# Fitting an antibody Fv to a bacterial dehydrogenase domain

How do you grip a surface made mostly of loops, rich in small polar side chains and dotted with both kinds of charge? Every polar group you bury gives up water and needs a new partner, and there is little exposed hydrophobic surface to cover the cost. That is the problem posed by this site on a bacterial D-isomer specific 2-hydroxyacid dehydrogenase catalytic domain-containing protein.

Target sequence: MELYFADAIGPDYVEVLESQGHRCVVATTGTKKDLSQHLATAEVLIVRSTSVTREMIEAAPQLGLIVRAGAGTDTIDVDAASEYGIYVATCQAKTLWLLPS

Starting Fv: VH: EVQLQESGPSLVKPSQTLSLTCSVTGDSITSDIWSWIRKFPGNKLEYMGYINSEGGTYYHPSLKSRISITRDTSKNQYYLQLNSVTTEDTATYYCARQDFDYWGQGTSVTVSS VL: DIVLTQSPATLSVTPGDSVSLSCRASQSLDNFLHWYQQKSHESPRLLIKYAKLRASGIPSRFSGSGSGTDFTLSINSVETEDFGMYFCQQSYDLPLTFGGGTKLEIK

Predicted complex (target, then binder):
Amino acid sequence: MELYFADAIGPDYVEVLESQGHRCVVATTGTKKDLSQHLATAEVLIVRSTSVTREMIEAAPQLGLIVRAGAGTDTIDVDAASEYGIYVATCQAKTLWLLPS
Amino acid sequence: EVQLQESGPSLVKPSQTLSLTCSVTGDSITSDIWSWIRKFPGNKLEYMGYINSEGGTYYHPSLKSRISITRDTSKNQYYLQLNSVTTEDTATYYCARQDFDYWGQGTSVTVSS
Amino acid sequence: DIVLTQSPATLSVTPGDSVSLSCRASQSLDNFLHWYQQKSHESPRLLIKYAKLRASGIPSRFSGSGSGTDFTLSINSVETEDFGMYFCQQSYDLPLTFGGGTKLEIK
Repeated sequence: MELYFADAIGPDYVEVLESQGHRCVVATTGTKKDLSQHLATAEVLIVRSTSVTREMIEAAPQLGLIVRAGAGTDTIDVDAASEYGIYVATCQAKTLWLLPS
Repeated sequence: EVQLQESGPSLVKPSQTLSLTCSVTGDSITSDIWSWIRKFPGNKLEYMGYINSEGGTYYHPSLKSRISITRDTSKNQYYLQLNSVTTEDTATYYCARQDFDYWGQGTSVTVSS
Repeated sequence: DIVLTQSPATLSVTPGDSVSLSCRASQSLDNFLHWYQQKSHESPRLLIKYAKLRASGIPSRFSGSGSGTDFTLSINSVETEDFGMYFCQQSYDLPLTFGGGTKLEIK
């Protein structure tokens, strides 16, 4: 699967997911240009503090899952995610490598 | 709770190197992008650059010849070095997490002979 | 560099007034525009992200609007703790840039 990390949450998680056959892309700055390059092909979006707006969801036609490394979904437009058939999950950052493929 | 704190000298002489430390608690510096910002007299804010989770750096083009941002992951600290300072580098310097939801308290630096 | 022009430079108001602060960009930012408050001797405080989304803990009297090149921060019924500097900042492209600020002061 192609995972886009809009927030960097540590190289260990990326290493584990790549060893499981996933392609991980980590944001360098979180700018629009950085996001635009990667959202178009992302299947999973991983955020920590970055807000996930309707515009971001609309720019991500392959997106099936948004994971927030933190408590709650207050930074995610869950109505937009529901409209596009995208699952939203939360977890502590230390458990990210336990995500189902 | 993420907390950032700047430390370093408050007075630097022209032509010397300004060296500042940002100490981070409540988060690992390898798990986000960490920035330096300064505010000049007159309330102008300037983004100086970052160090990212992999240790890659970005520097503002106007500073690129004089700036270095480094880190020590074992101390959970990252650093600013600004070489060949002039009085125009007099400012309050902030460290901040990239989406700028957490800032240090700021440290005032005066460049004067 | 993307230039952000804030107006007015200074806004003098009485508590209870409603105000709007303008930020205009030298190019389209879509919604990659954020607002900060900075009081004397304090660090900047994130108010609004992505033009319209209030940051955690920010009172509902603060709201943001606009997209593209023209953005507005609105404060409905200004309170005494709201006086200080207000900055916009873009995250569309590097380098990240800030506006020149608007000072909100008591009349």

All structures here are computed, and the binding outcomes are predictions drawn from them, with nothing measured. HC and LC mark the binder's heavy and light chains, each numbered sequentially. Residues without either label belong to the target. Each step modifies the running best and is compared with it.

## The CDR2 loops and their neighbors

Step 1 changes S to D at HC position 53, D to S at HC position 99 and Y to K at LC position 50. This likely makes the Fv a looser binder than the starting design. HC D99 originally hydrogen-bonds to target S49, and LC Y50 lies against S51, T53 and M56. Lysine is probably a poor substitute for that broad ring, but the variant has no reliable pose to check.

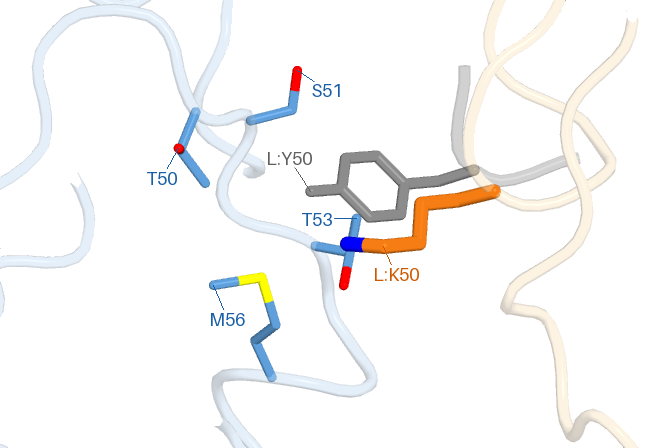
Y to K at LC position 50 near target T50, S51, T53 and M56, with the old side chain gray, the new one orange and target residues blue. Throughout, dashed lines are the polar contacts of just the one model drawn; the text counts only contacts that most of the models share.

Step 2 combines T to V at HC position 30, S to G at HC position 53, K to D at LC position 49 and D to Y at LC position 93. Together they reduce predicted binding, and the placement becomes uncertain. The HC positions only graze the target. The likelier costs are LC K49's hydrogen bond to S51 and LC D93's salt bridge to K33.

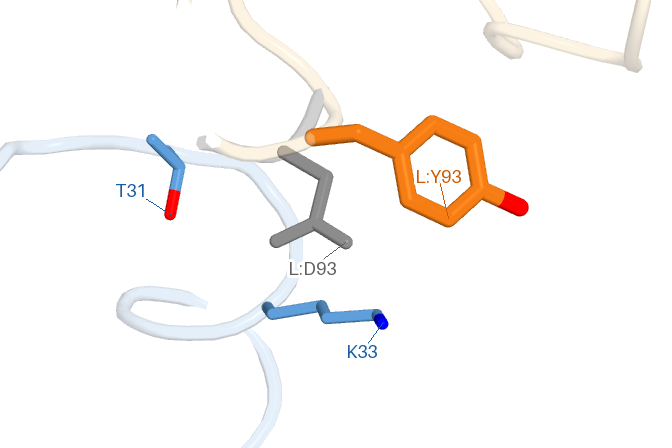
D to Y at LC position 93, overlaid on the earlier pose beside target T31 and K33.

Step 3 changes only S to Y at HC position 53. Once this is made, the modeled interaction is undermined. The serine just brushes target A8 and V26, so little contact is at stake. With no dependable pose for the tyrosine, the loss goes unexplained.

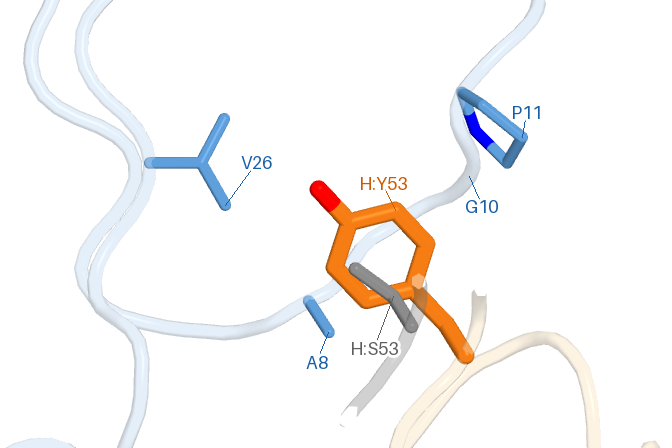
S to Y at HC position 53, with target A8, G10, P11 and V26.

Step 4 changes Q to H at HC position 98, S to V at LC position 91 and D to R at LC position 93. The result is a predicted loss in affinity, without a settled pose. HC Q98 and LC S91 originally bond to the backbone of target T29 and K32, respectively. Arginine also puts a positive charge where an acid pairs with K33, which plausibly repels.

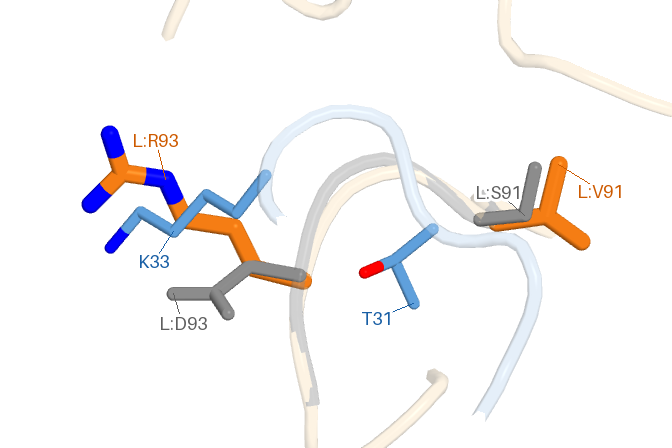
S to V at LC position 91 and D to R at LC position 93, overlaid on the earlier pose near target T31 and K33.

## The CDR1 loops and the lysine pair

Step 5, N to H at LC position 31, likely loosens binding. The asparagine hydrogen-bonds to target E55. A bulkier histidine may not reproduce that bond here, though the model cannot place this variant with confidence.

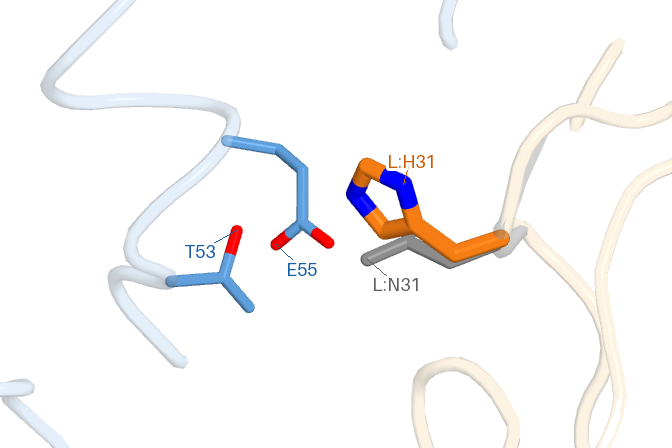
N to H at LC position 31, overlaid on the earlier pose with target T53 and E55.

Step 6 combines S to T at HC position 31, D to L at HC position 32 and N to H at LC position 31. This boosts predicted binding greatly and becomes the running best. HC D32 had placed an acid beside target D7. Leucine removes that repulsion, rests against D7 and R48, and makes a backbone hydrogen bond with A8. HC T31 goes from a glancing contact to packing on I9, while LC H31 bonds to T53 and leans on E55.

Nearby, HC Q98 gains bonds to D7 and the A6 backbone, and HC D99 switches from S49 to T50. Since the histidine alone is unfavorable, I infer that the HC pair matters, although neither member is isolated.

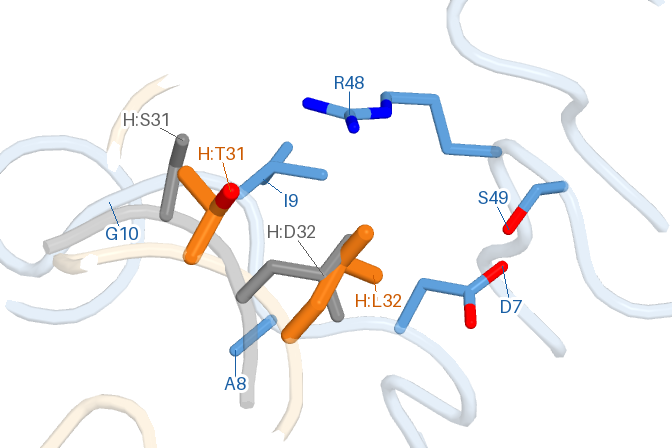
S to T at HC position 31 and D to L at HC position 32, with target D7, A8, I9, G10, R48 and S49.

Step 7 changes I to Q at HC position 33, F to L at LC position 32 and L to V at LC position 53. The predicted interaction is badly undermined, leaving no trustworthy pose. HC I33 covers target T29, and LC F32 spans K32, L35 and M56. Making one polar and shrinking the other probably costs more than trimming the peripheral LC L53.

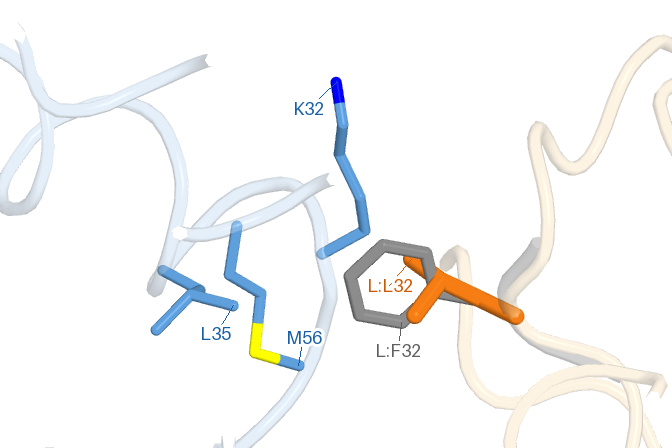
F to L at LC position 32, overlaid on the earlier pose against target K32, L35 and M56.

Step 8 changes S to A at LC position 91, Y to S at LC position 92 and D to L at LC position 93. The computed loss in affinity is large, and the pose is unresolved. In the running best, this stretch bonds to the backbone of target K32 and pairs an acid with K33. Backbone bonds can survive substitution, but leucine cannot form that salt bridge.

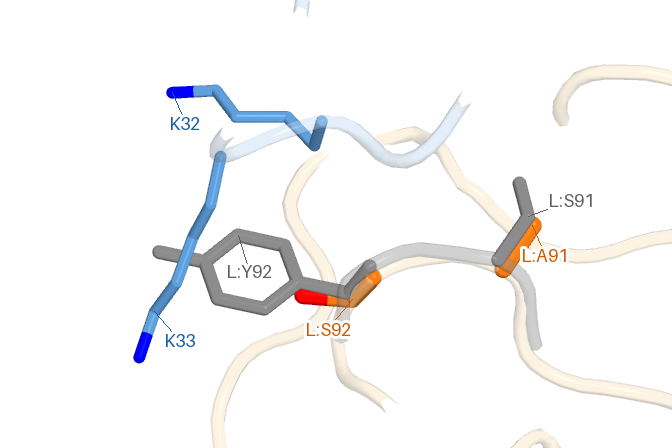
Y to S at LC position 92 and S to A at LC position 91, overlaid on the earlier pose near target K32 and K33.

## Around the target's strand and threonine loop

Step 9 changes I to Y at HC position 33, S to R at HC position 53 and D to Y at HC position 101. This likely makes a far looser binder. Of the original three, only HC I33 makes substantial contact, against target T29. Tyrosine may crowd that spot, but without a credible pose this remains a guess.

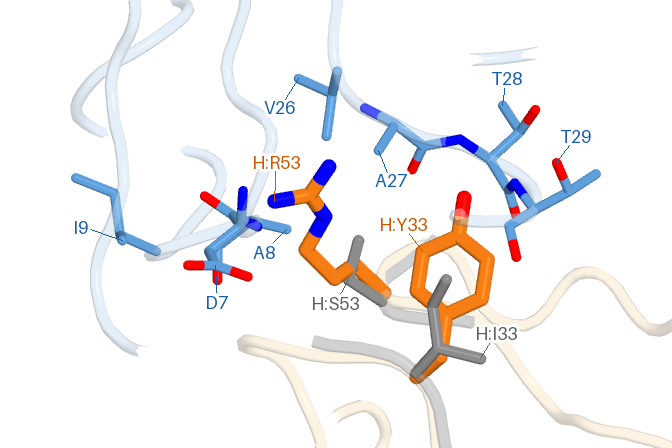
I to Y at HC position 33 and S to R at HC position 53, overlaid on the earlier pose near target D7 to I9 and V26 to T29.

Step 10 makes S to Y at HC position 53 on the current background. Here it boosts predicted binding and is carried forward. The ring covers target A8, V26 and T28, offering far more surface than serine, although HC Q98 loses its A6 bond and LC Y92 its packing on K32. The same change is unfavorable in step 3, so it seems to depend on the step 6 changes, perhaps because they secure the neighboring loop.

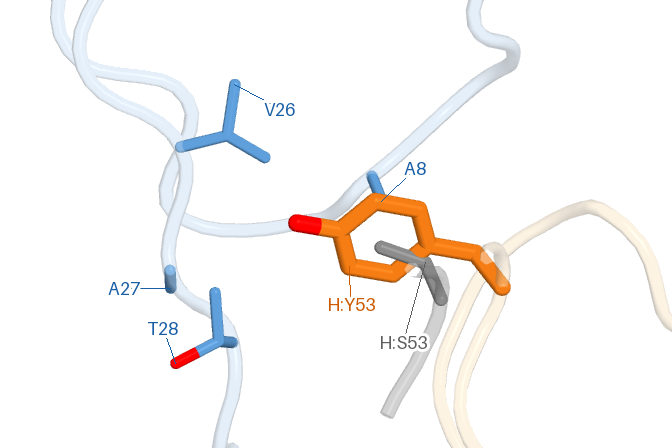
S to Y at HC position 53, with target A8, V26, A27 and T28.

Step 11 combines Y to F at HC position 50, D to S at HC position 101, Y to D at LC position 92 and L to M at LC position 94. The modeled interaction is strengthened, giving a new running best. LC D92 keeps the backbone bonds to target K32 and K33 and trades ring packing for a salt bridge to K32, a plausible source of the gain. HC F50 still covers T29, LC M94 still covers T29 and T31, and HC S101 has no steady contact.

Elsewhere, HC Q98 regains A6, and HC D99 packs on S49 and no longer sits close to D7's like charge. HC N52 and HC Y53 lose their hold on T28.

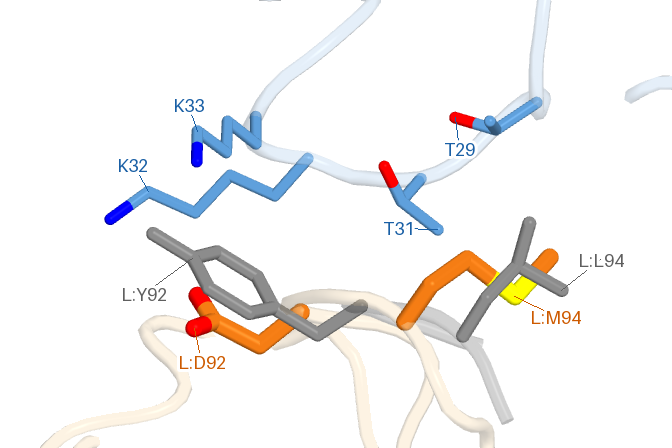
Y to D at LC position 92 and L to M at LC position 94, with target T29, T31, K32 and K33.

Step 12 changes L to D at HC position 32, D to Y at LC position 92 and M to L at LC position 94, all starting residues. Predicted affinity falls steeply. HC D32 hardly reaches target R48, giving up leucine's packing and the A8 bond, and HC Q98 moves from A6 and D7 back to T29. LC Y92 loses the K32 salt bridge, though LC D30 picks one up, and LC L94 keeps the same contacts. The disruption around D7 suggests that HC position 32 is the main cause.

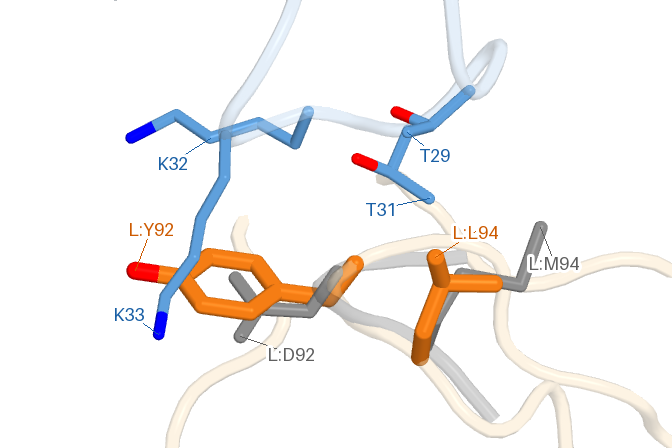
D to Y at LC position 92 and M to L at LC position 94, with target T29, T31, K32 and K33.

Step 13, M to Y at LC position 94, likely makes the Fv a much looser binder. Methionine, like leucine before it, fits against target T29 and T31. A rigid, larger ring may not fit there, though no firm pose emerges to confirm it.

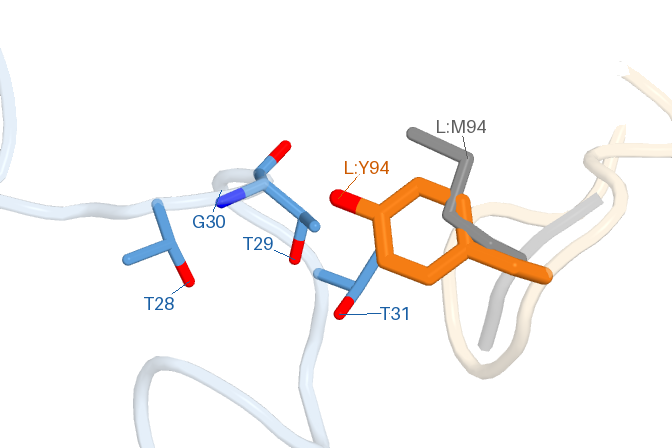
M to Y at LC position 94, overlaid on the earlier pose beside target T28, T29, G30 and T31.

Step 14, F to W at HC position 50, reduces predicted binding. Tryptophan still contacts target T29, while HC T31 gains a bond to R48 and HC Q98 loses its bond to A6. The larger ring may shift the fit, but these contacts do not clearly explain the loss.

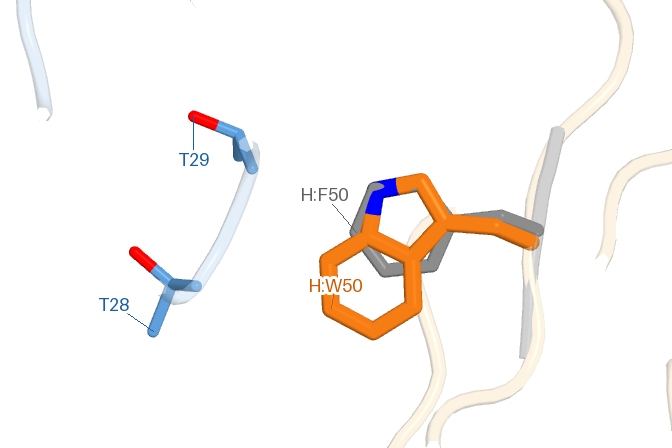
F to W at HC position 50, with target T28 and T29.

Step 15 changes D to L at HC position 27, F to L at HC position 50, S to V at LC position 91 and M to R at LC position 94. The predicted interaction is severely undermined, with no convincing placement. The set removes HC D27's salt bridge to target R48, takes a ring off T29 and brings a charge to the packing site at T29 and T31. Any of these could contribute.

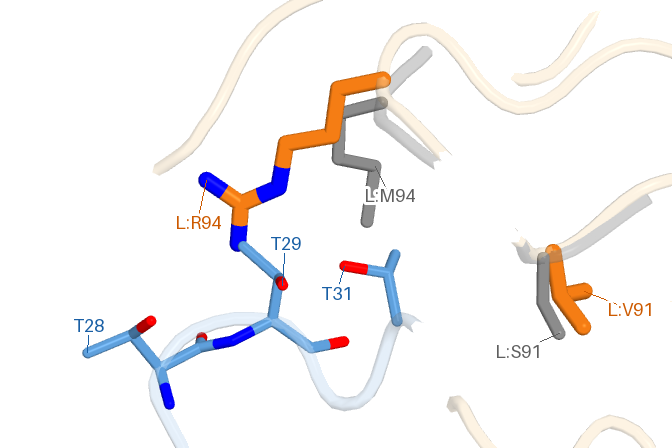
M to R at LC position 94 and S to V at LC position 91, overlaid on the earlier pose near target T28, T29 and T31.

## The CDR3 hydrogen bonds

Step 16, S to T at LC position 91, gives essentially no change in predicted affinity, so the serine stays. Both residues bond to target K32 backbone to backbone, which probably explains why an extra methyl matters little.

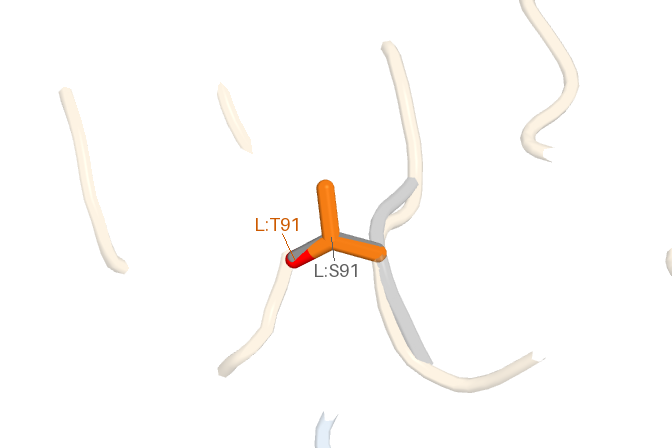
S to T at LC position 91, with no target residue close enough to be drawn.

Step 17 combines T to F at HC position 31, Q to H at HC position 98, S to H at LC position 91 and D to A at LC position 93. This likely makes a far looser binder. HC F31 extends its packing from target I9 to G10, and LC H91 adds T31 while keeping its backbone bond. However, HC H98 exchanges the A6 and D7 bonds for one to the T29 backbone, and LC A93 touches K33 without a salt bridge. The added packing apparently cannot repay those polar losses.

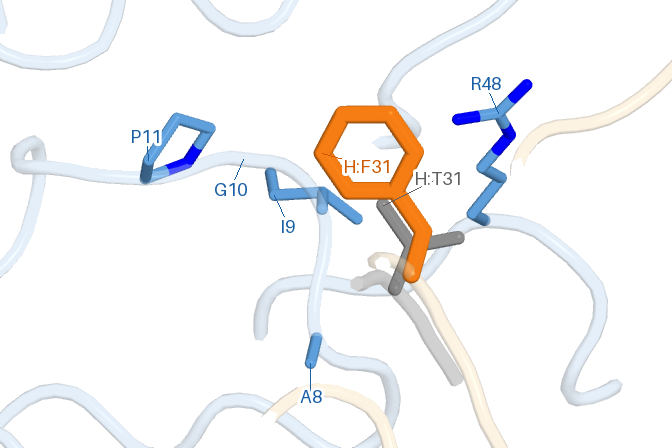
T to F at HC position 31, with target A8, I9, G10, P11 and R48.

## What this target wants

The best design overall comes from step 11 and includes the changes from steps 6 and 10. It has a confidently modeled interface and is predicted to bind far better than the start.

Final Fv: VH: EVQLQESGPSLVKPSQTLSLTCSVTGDSITTLIWSWIRKFPGNKLEYMGFINYEGGTYYHPSLKSRISITRDTSKNQYYLQLNSVTTEDTATYYCARQDFSYWGQGTSVTVSS VL: DIVLTQSPATLSVTPGDSVSLSCRASQSLDHFLHWYQQKSHESPRLLIKYAKLRASGIPSRFSGSGSGTDFTLSINSVETEDFGMYFCQQSDDMPLTFGGGTKLEIK

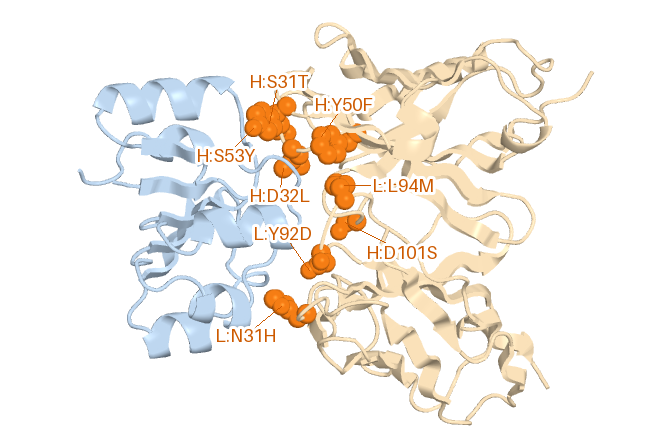
The final complex, with the target pale blue, the binder pale orange and side chains that differ from the start as orange spheres.

Around target D7 to I9, the predictions favor an uncharged, close-fitting surface: HC T31 and HC L32, with HC Q98 supplying hydrogen bonds. In that setting, HC Y53 usefully covers A8 and V26. At T29 and T31 they favor moderately sized hydrophobic side chains, namely HC I33, HC F50 and LC M94.

The favored design meets target K32 and K33 with acids at LC positions 92 and 93, plus backbone bonds from LC positions 91 and 92. Serine or threonine serves at LC position 91. The design also keeps HC D27 opposite R48, the rings of LC F32 and LC Y50 over M56, and LC H31 against T53, though support for these comes only from grouped changes.

The predictions argue against an acid beside target D7, against removing the acids facing the lysines, and against larger rings at HC position 50 or LC position 94. They also favor judging a change in context, since the same tyrosine at HC position 53 hurts one design and helps another.